# Reading a nanobody interface, one mutation at a time

The target is a putative phage-related DNA-binding protein from Burkholderia latens, and the sequence shown may be only one domain of it.

Target sequence: MHKHVATLPLNGISRWSQIAPFVGVSRETWRKRYLEGRAPQPIQLTQRCTVWRNEEVHRWLADPLGYRA

The binder is a nanobody, a single antibody domain that usually meets its target through three loops, CDR1, CDR2 and CDR3, held by a framework. Both chains are numbered sequentially from their first residue.

Starting binder sequence: QVQLVESGGGSVQPGESLRLSCQASGRYSSGMTMAWYRQAPGKQRELVARITPSGRTEYGDSAWGRFTISRDNTRNTVYLQMTSLNVEDTAVYYCNGIVVDYSGPPRLVLYWGRGTQVTVSS

A model of the two together, with the target as the first chain:
């Protein structure tokens, strides 16, 4: 998505590469936050596939510091 | 489509202050979460500060305590007040915005400005 127009559906699931442009913090910081319940919990679809619910990412973006899982 | 235009960059000495502005225009831009990012030469782009339409804020680790993000919704503009600047703050500062587009299935859409250079040198 080169057109300064990265998008993320409000529903469904997405991998880190899809949500990273929106969340703005490093993967390490994101992991620290979700381990503390301050970011959306990861879902392990398979042993090799970790995703996040788009609805929860949206909810986090609306209030990152106040978000609780 | 949304357009974001940064201004206020420049050269300053260590210890000085600088205020960046980012004016948004276009469809849905008045309800947009906006943020400042920065990228120093050879480094990854990092979040400096984010502000929601209602005024709730988040700060990146490097900016805490020295930088303040604010917004003027009547002018559709977001500011970054930077104080106690040091040489490590030298970077291109980018404004971005996240809007929900309802013209089809709802989706988040991310827009970037072109950036403004901040240089801190003695």

The site combines several surfaces of the target. A strand, V5 to P9, lies near the start of the chain. Beside it are helical residues, including P21, F22, V23 and R33, and a later stretch running from H58 through D63 to L65. In the starting model, the binder's CDR3 pairs backbone to backbone with the target's A6, L8 and L10, while its CDR2 reaches R33, D63 and the backbone of F22 and V23.

Structures and outcomes here all come from computation; nothing was measured in a laboratory. Each variant is compared with the baseline, the best design so far, and mutations are carried forward only when the variant replaces it.

1. What happens when R56, in the binder's CDR2, becomes tyrosine, R56Y? Predicted affinity is far lower, so the baseline keeps R56. There, the arginine packs against the target's D63 and forms a salt bridge with it. With Y56 the model settles on no reliable placement, so new contacts cannot be read. A likely reason is charge: tyrosine is neutral and cannot replace a positive partner for D63.

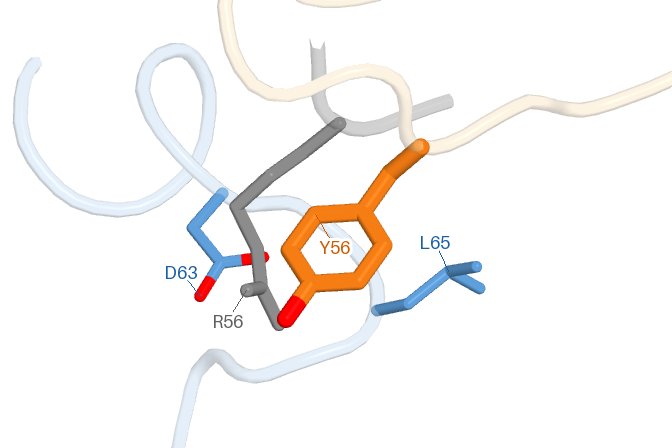
Close-up of R56Y, with the old side chain in gray, the new one in orange and the target's D63 and L65 in blue. These views use one predicted model apiece and draw its polar contacts as dashes; the text goes by what most predictions agree on, which may be fewer bonds.

2. R50 is also in CDR2. How does the binder fare with leucine there, R50L? It is far inferior by the score, and R50 stays. The arginine's side chain hydrogen-bonds to the backbone of the target's F22 and V23. The model gives no trustworthy pose for L50, but leucine's side chain cannot hydrogen-bond at all, which probably contributes to the loss.

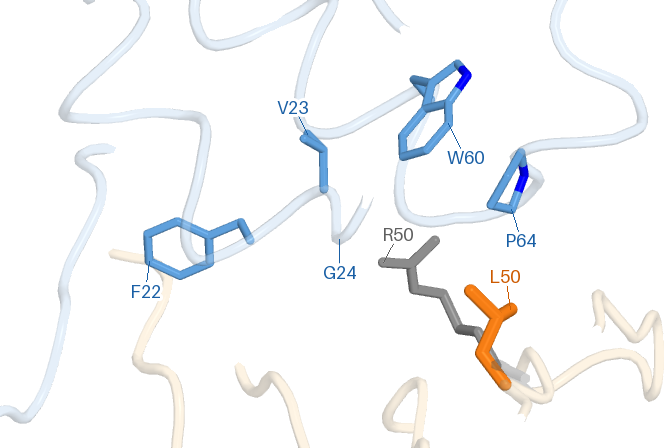
Close-up of R50L with the target's F22, V23, G24, W60 and P64.

3. Now CDR3: does it matter if L108 is exchanged for methionine, L108M? The predicted effect is positive, and M108 joins the baseline. Both residues keep the backbone pairing with the target's L8 and pack on L8 and F22. Leucine also touches L10; methionine gives that up and reaches H58 instead. Methionine's longer, flexible nonpolar side chain may suit this mixed surface better.

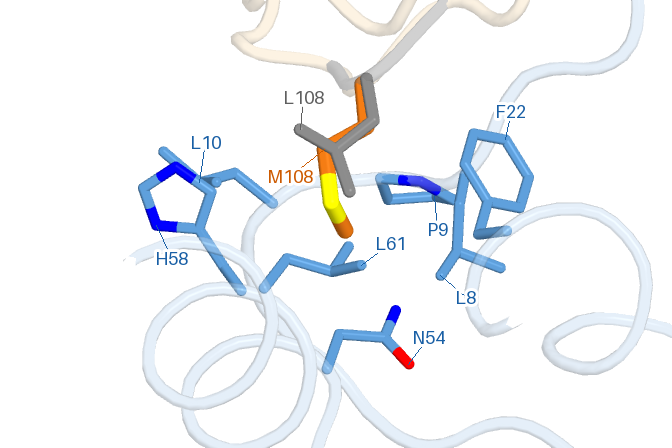
Close-up of L108M with the target's L8, P9, L10, F22, N54, H58 and L61.

4. Three mutations arrive together: R56Y in CDR2, plus V109I and Y111R in CDR3. Where does this variant land? Far below the baseline in predicted affinity, so none of the three is kept. Y56 still packs on the target's D63, but the salt bridge is gone. I109 holds T7 and loses V5, while residue 111 sits only loosely beside V5 before and after. The missing charge pair is a plausible cause, though the trial cannot separate the three changes.

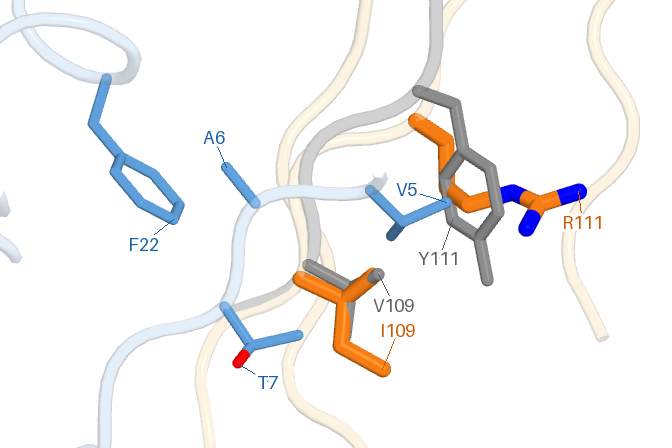
Close-up of V109I and Y111R with the target's V5, A6, T7 and F22.

5. E58, in CDR2, is acidic. What does the slightly shorter acid aspartate do in its place, E58D? The variant is superior by the score, and D58 is carried forward. The salt bridge to the target's R33 survives, and D58 also packs on P64 and L65. Keeping the negative charge on a shorter side chain seems to suit this spot.

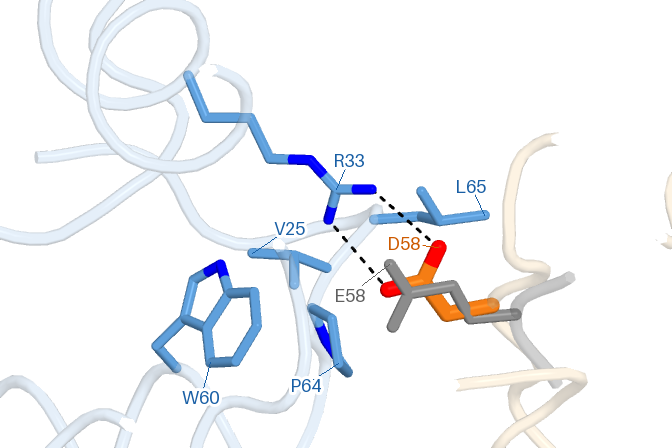
Close-up of E58D with the target's V25, R33, W60, P64 and L65.

6. Suppose T52S and D58E in CDR2 are combined with M108L in CDR3, the last two restoring starting residues. How does that compare? Predicted affinity falls a long way, and the baseline is unchanged. E58 keeps the salt bridge to the target's R33 and the packing on P64 and L65, and L108 keeps its pairing with L8 and even regains L10. The visible losses are smaller: S52 has only a faint contact with A62, where T52 packed, and the binder's V100 leaves H58. These contacts do not fully explain so large a drop, and no single mutation can be blamed.

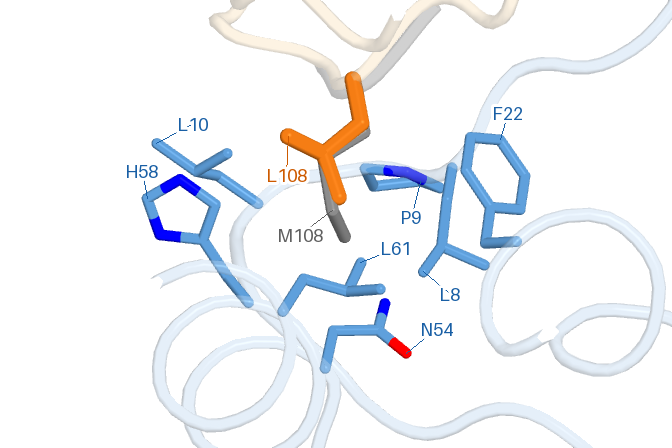
Close-up of M108L with the target's L8, P9, L10, F22, N54, H58 and L61.

7. What if L110, in CDR3, shrinks to serine, L110S? The predicted effect is strongly negative, and L110 remains. In the baseline it pairs through its backbone with the target's A6 and packs on A6, P21 and F22. The serine version has no dependable pose to inspect. Serine is small and polar, so it probably fills this nonpolar spot poorly.

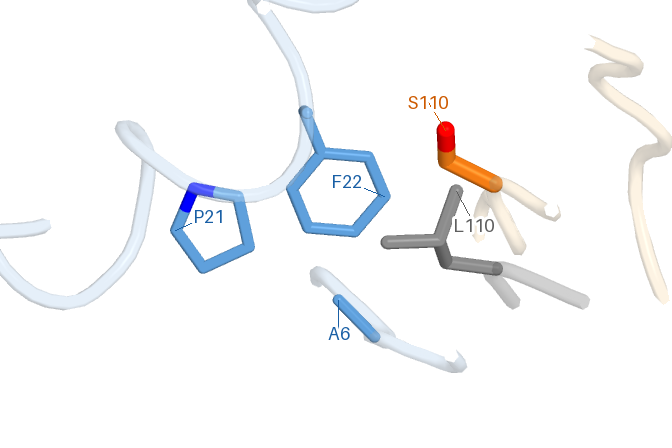
Close-up of L110S with the target's A6, P21 and F22.

8. Can CDR2 and CDR3 change together, with R50Y, T52I and L110V? By the score this variant is far inferior, and it is set aside. The whole pose shifts. Y50 gains contacts with the target's D63, P64, L65 and G66, yet the arginine's hold on the backbone of F22 and V23 disappears. The binder's D58 loses its salt bridge with R33, I52 touches A62 only weakly, and V110 no longer reaches P21. New contacts evidently do not make up for the old ones, but the share owed to each mutation is unknown.

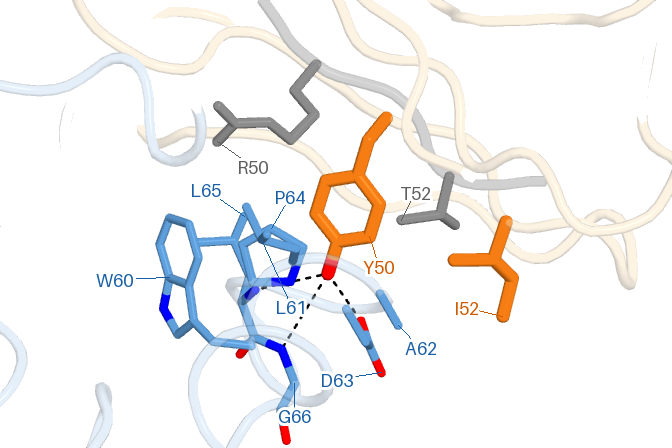
Close-up of R50Y and T52I with the target's W60, L61, A62, D63, P64, L65 and G66.

9. Methionine is long like arginine but uncharged. How does R50M perform? Predicted affinity is much lower, and R50 stays once more. M50 packs on the target's P64 but makes no hydrogen bond to the backbone of F22 and V23. The binder's D58 also loses its packing on P64, while M108 gains L10. Length without a polar end appears insufficient here.

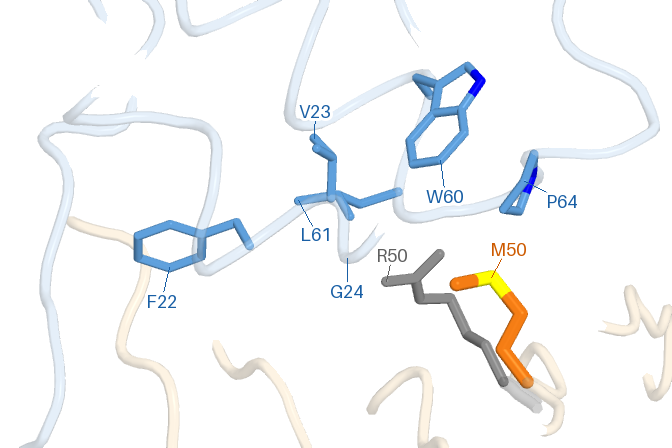
Close-up of R50M with the target's F22, V23, G24, W60, L61 and P64.

10. Three more changes come as a set: T52V and T57S in CDR2, and R107V in CDR3. What is their combined effect? Essentially none: the score is level with the baseline, which stays as it is. V52 still packs on the target's A62, and residue 57 merely grazes L65 either way. V107 keeps T7 and adds L8 and P9, while the binder's M108 adds L10. The extra nonpolar contacts bring no predicted gain, though opposing effects could be hidden within the set.

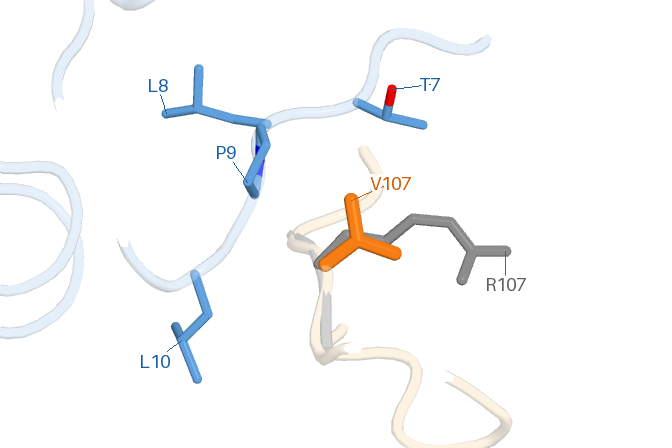
Close-up of R107V with the target's T7, L8, P9 and L10.

11. What does a large aromatic residue do at position 108 of CDR3, M108W? It is far inferior by the score, and M108 is retained. The methionine pairs with the target's L8 and packs on L8, F22 and H58; with tryptophan, the model finds no pose it can support. Tryptophan is much bulkier, so crowding is a reasonable suspicion, but there are no contacts to confirm it.

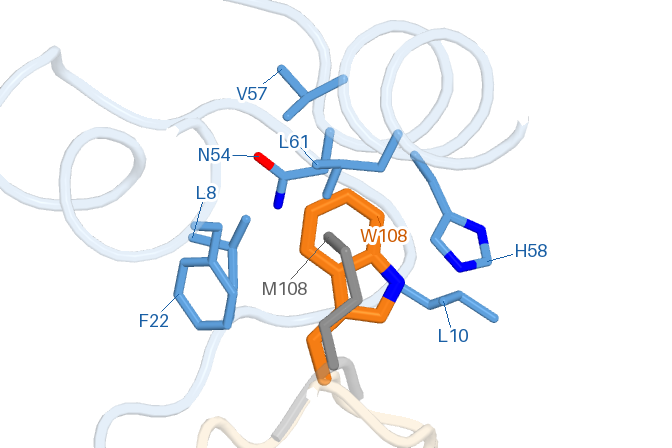
Close-up of M108W with the target's L8, L10, F22, N54, V57, H58 and L61.

12. Next door, V109 is nonpolar. What follows from giving it a negative charge, V109D? Predicted affinity is lower, and V109 stays. The valine packs on the target's T7, whereas D109 hydrogen-bonds to it. Elsewhere, the binder's M108 gains L61 and Y111 gains K3, but V100 loses H58. The charge probably suits this position less well than a nonpolar side chain, despite the new hydrogen bond.

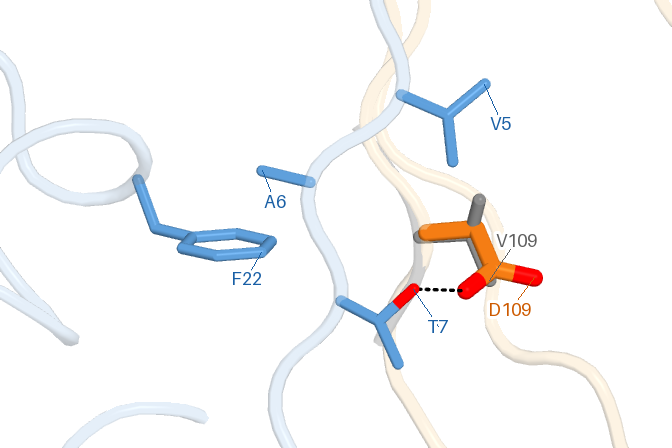
Close-up of V109D with the target's V5, A6, T7 and F22.

13. How does the binder respond to R50Q and D58E in CDR2 together with Y102F in CDR3? The predicted effect is heavily negative, and all three are dropped. The pose moves. Q50 only skims the target's D63 and P64, without R50's hydrogen bonds to the F22 and V23 backbone, and E58 packs on L65 but loses the salt bridge with R33. Residue 102 has no steady target contact in either form. Losing two polar anchors at once fits the result, without showing which matters more.

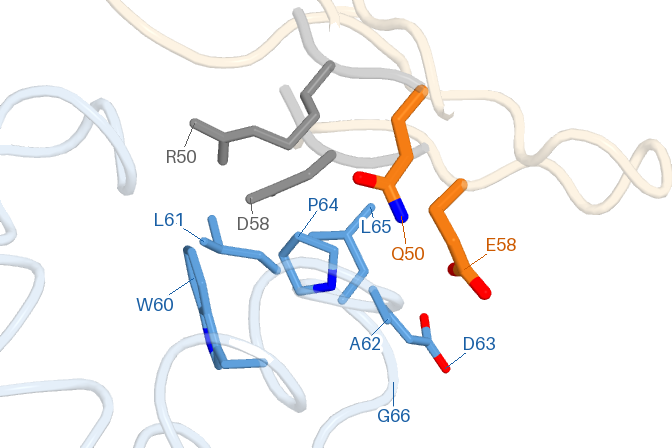
Close-up of R50Q and D58E with the target's W60, L61, A62, D63, P64, L65 and G66.

14. At T57, in CDR2, would asparagine make a difference, T57N? The score hardly moves, and the baseline keeps T57. Both residues have only a marginal contact with the target's L65. With so little interface at stake, a neutral result is unsurprising.

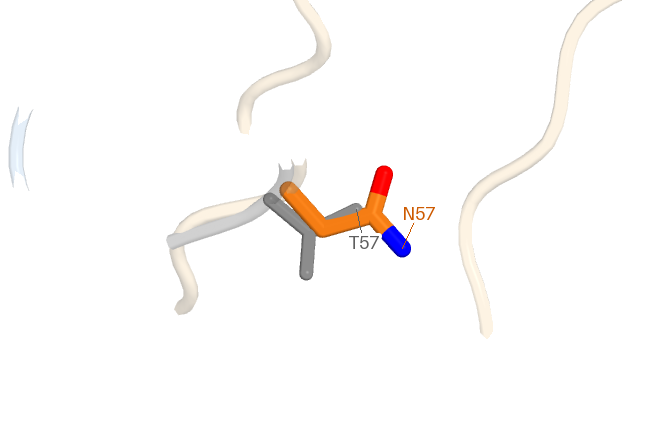
Close-up of T57N, where no target residue is close enough to be drawn.

15. Consider T33I in CDR1, Y59D in CDR2 and V109L in CDR3, made together. Where do they leave the binder? Predicted affinity is higher, and all three enter the baseline. I33 now packs on the target's L61, which T33 scarcely met, and L109 packs on H4 as well as T7. D59, like Y59, has no steady target contact. Nearby, the binder's R50 also reaches L61, G60 makes a backbone hydrogen bond to R33, and D61 packs on V25, while D58 leaves L65. The added nonpolar contact may help, but the gain belongs to the set.

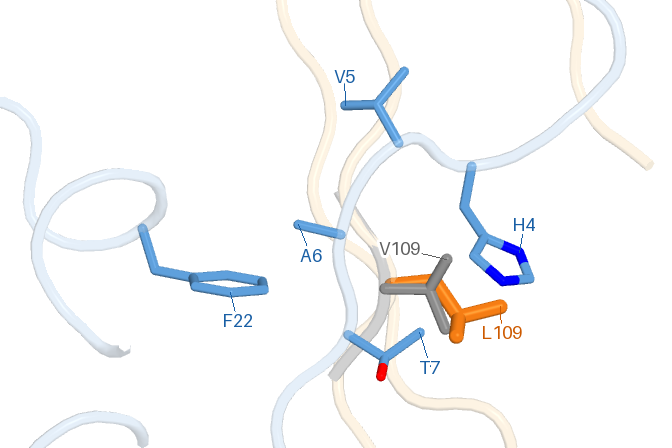
Close-up of V109L with the target's H4, V5, A6, T7 and F22.

16. Does position 110 of CDR3 accept an aromatic ring, L110Y? The variant ranks far below the baseline in predicted affinity, so L110 stays. Y110 still packs on the target's V5, A6, P21 and F22, but the backbone pairing with V5 and A6 is lost. The binder's T52 also leaves A62, and W112 leaves V5. Tyrosine's greater size may disturb the fit around it.

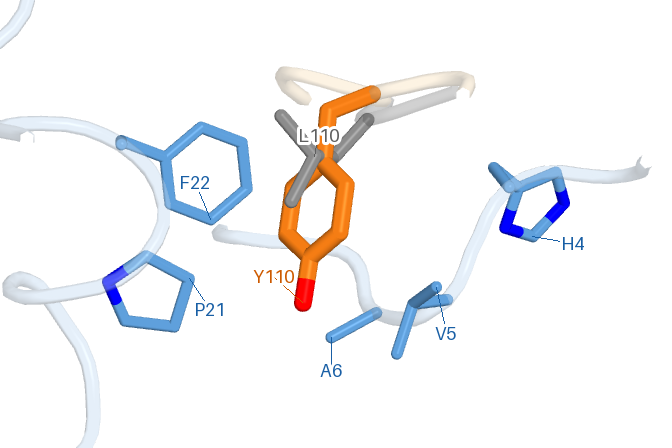
Close-up of L110Y with the target's H4, V5, A6, P21 and F22.

17. Finally, R56H in CDR2 is joined by I98M and L110T in CDR3. What is the outcome? It is far inferior by the score, and the baseline stands. H56 still packs on and hydrogen-bonds to the target's D63, but makes no salt bridge. M98 keeps F22 and loses L61; T110 keeps only F22 and loses its backbone pairing. The binder's R50, V100 and M108 each lose a contact too. Weaker nonpolar packing around F22 is one likely contributor among several.

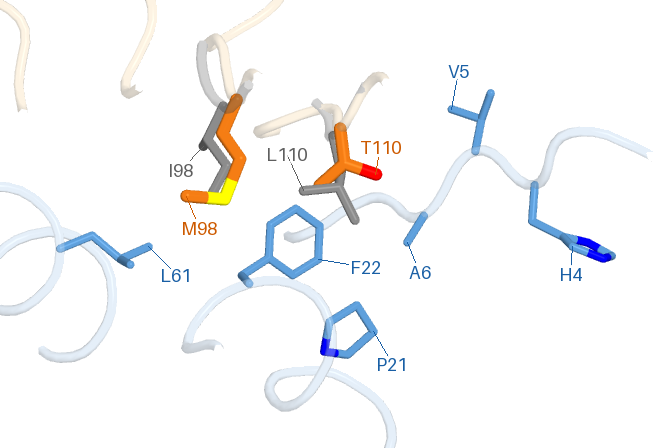
Close-up of L110T and I98M with the target's H4, V5, A6, P21, F22 and L61.

The best design therefore carries T33I, E58D, Y59D, L108M and V109L, and its predicted affinity is far higher than the starting binder's.

Final binder sequence: QVQLVESGGGSVQPGESLRLSCQASGRYSSGMIMAWYRQAPGKQRELVARITPSGRTDDGDSAWGRFTISRDNTRNTVYLQMTSLNVEDTAVYYCNGIVVDYSGPPRMLLYWGRGTQVTVSS

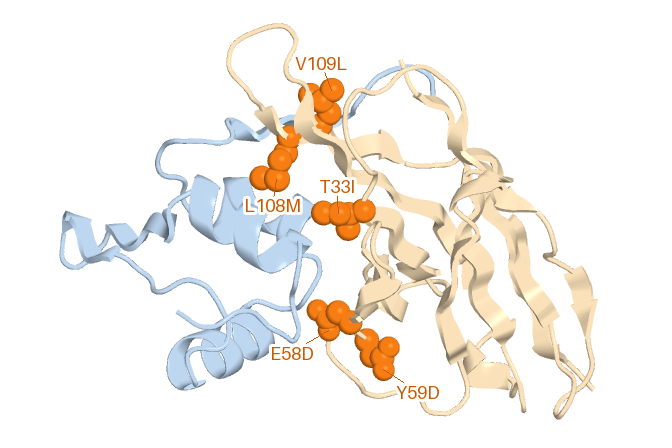
The whole final complex, with the target in pale blue, the binder in pale orange and the side chains that differ from the start as orange spheres.

What, then, does this target want from a binder? The predictions favor a CDR3 that pairs with the target's strand and packs nonpolar side chains against it and F22. Position 110 wants leucine: serine and tyrosine each fare far worse alone, and valine and threonine appear only in sets that fail badly. Position 108 favors methionine over leucine, while tryptophan is strongly disfavored. Position 109 seems to prefer a nonpolar residue to aspartate; leucine there belongs to a successful set, so its own share is unproven.

In CDR2, charge and polarity matter. Position 50 favors arginine, which reaches the backbone of the target's F22 and V23; leucine and methionine fail alone, and tyrosine and glutamine fail in company. Position 56 favors arginine opposite D63, since tyrosine fails alone and histidine fails within a set. Position 58 wants a negative charge facing R33, with aspartate predicted better than glutamate.

Other places are more forgiving. Position 57 tolerates asparagine, and serine there, with valine at 52 and 107, leaves a combined score unchanged. Isoleucine at 33 offers a nonpolar contact with L61, though its benefit is not isolated. Above all, the predictions advise against giving up the CDR2 charges, or the leucine at 110, for new contacts elsewhere.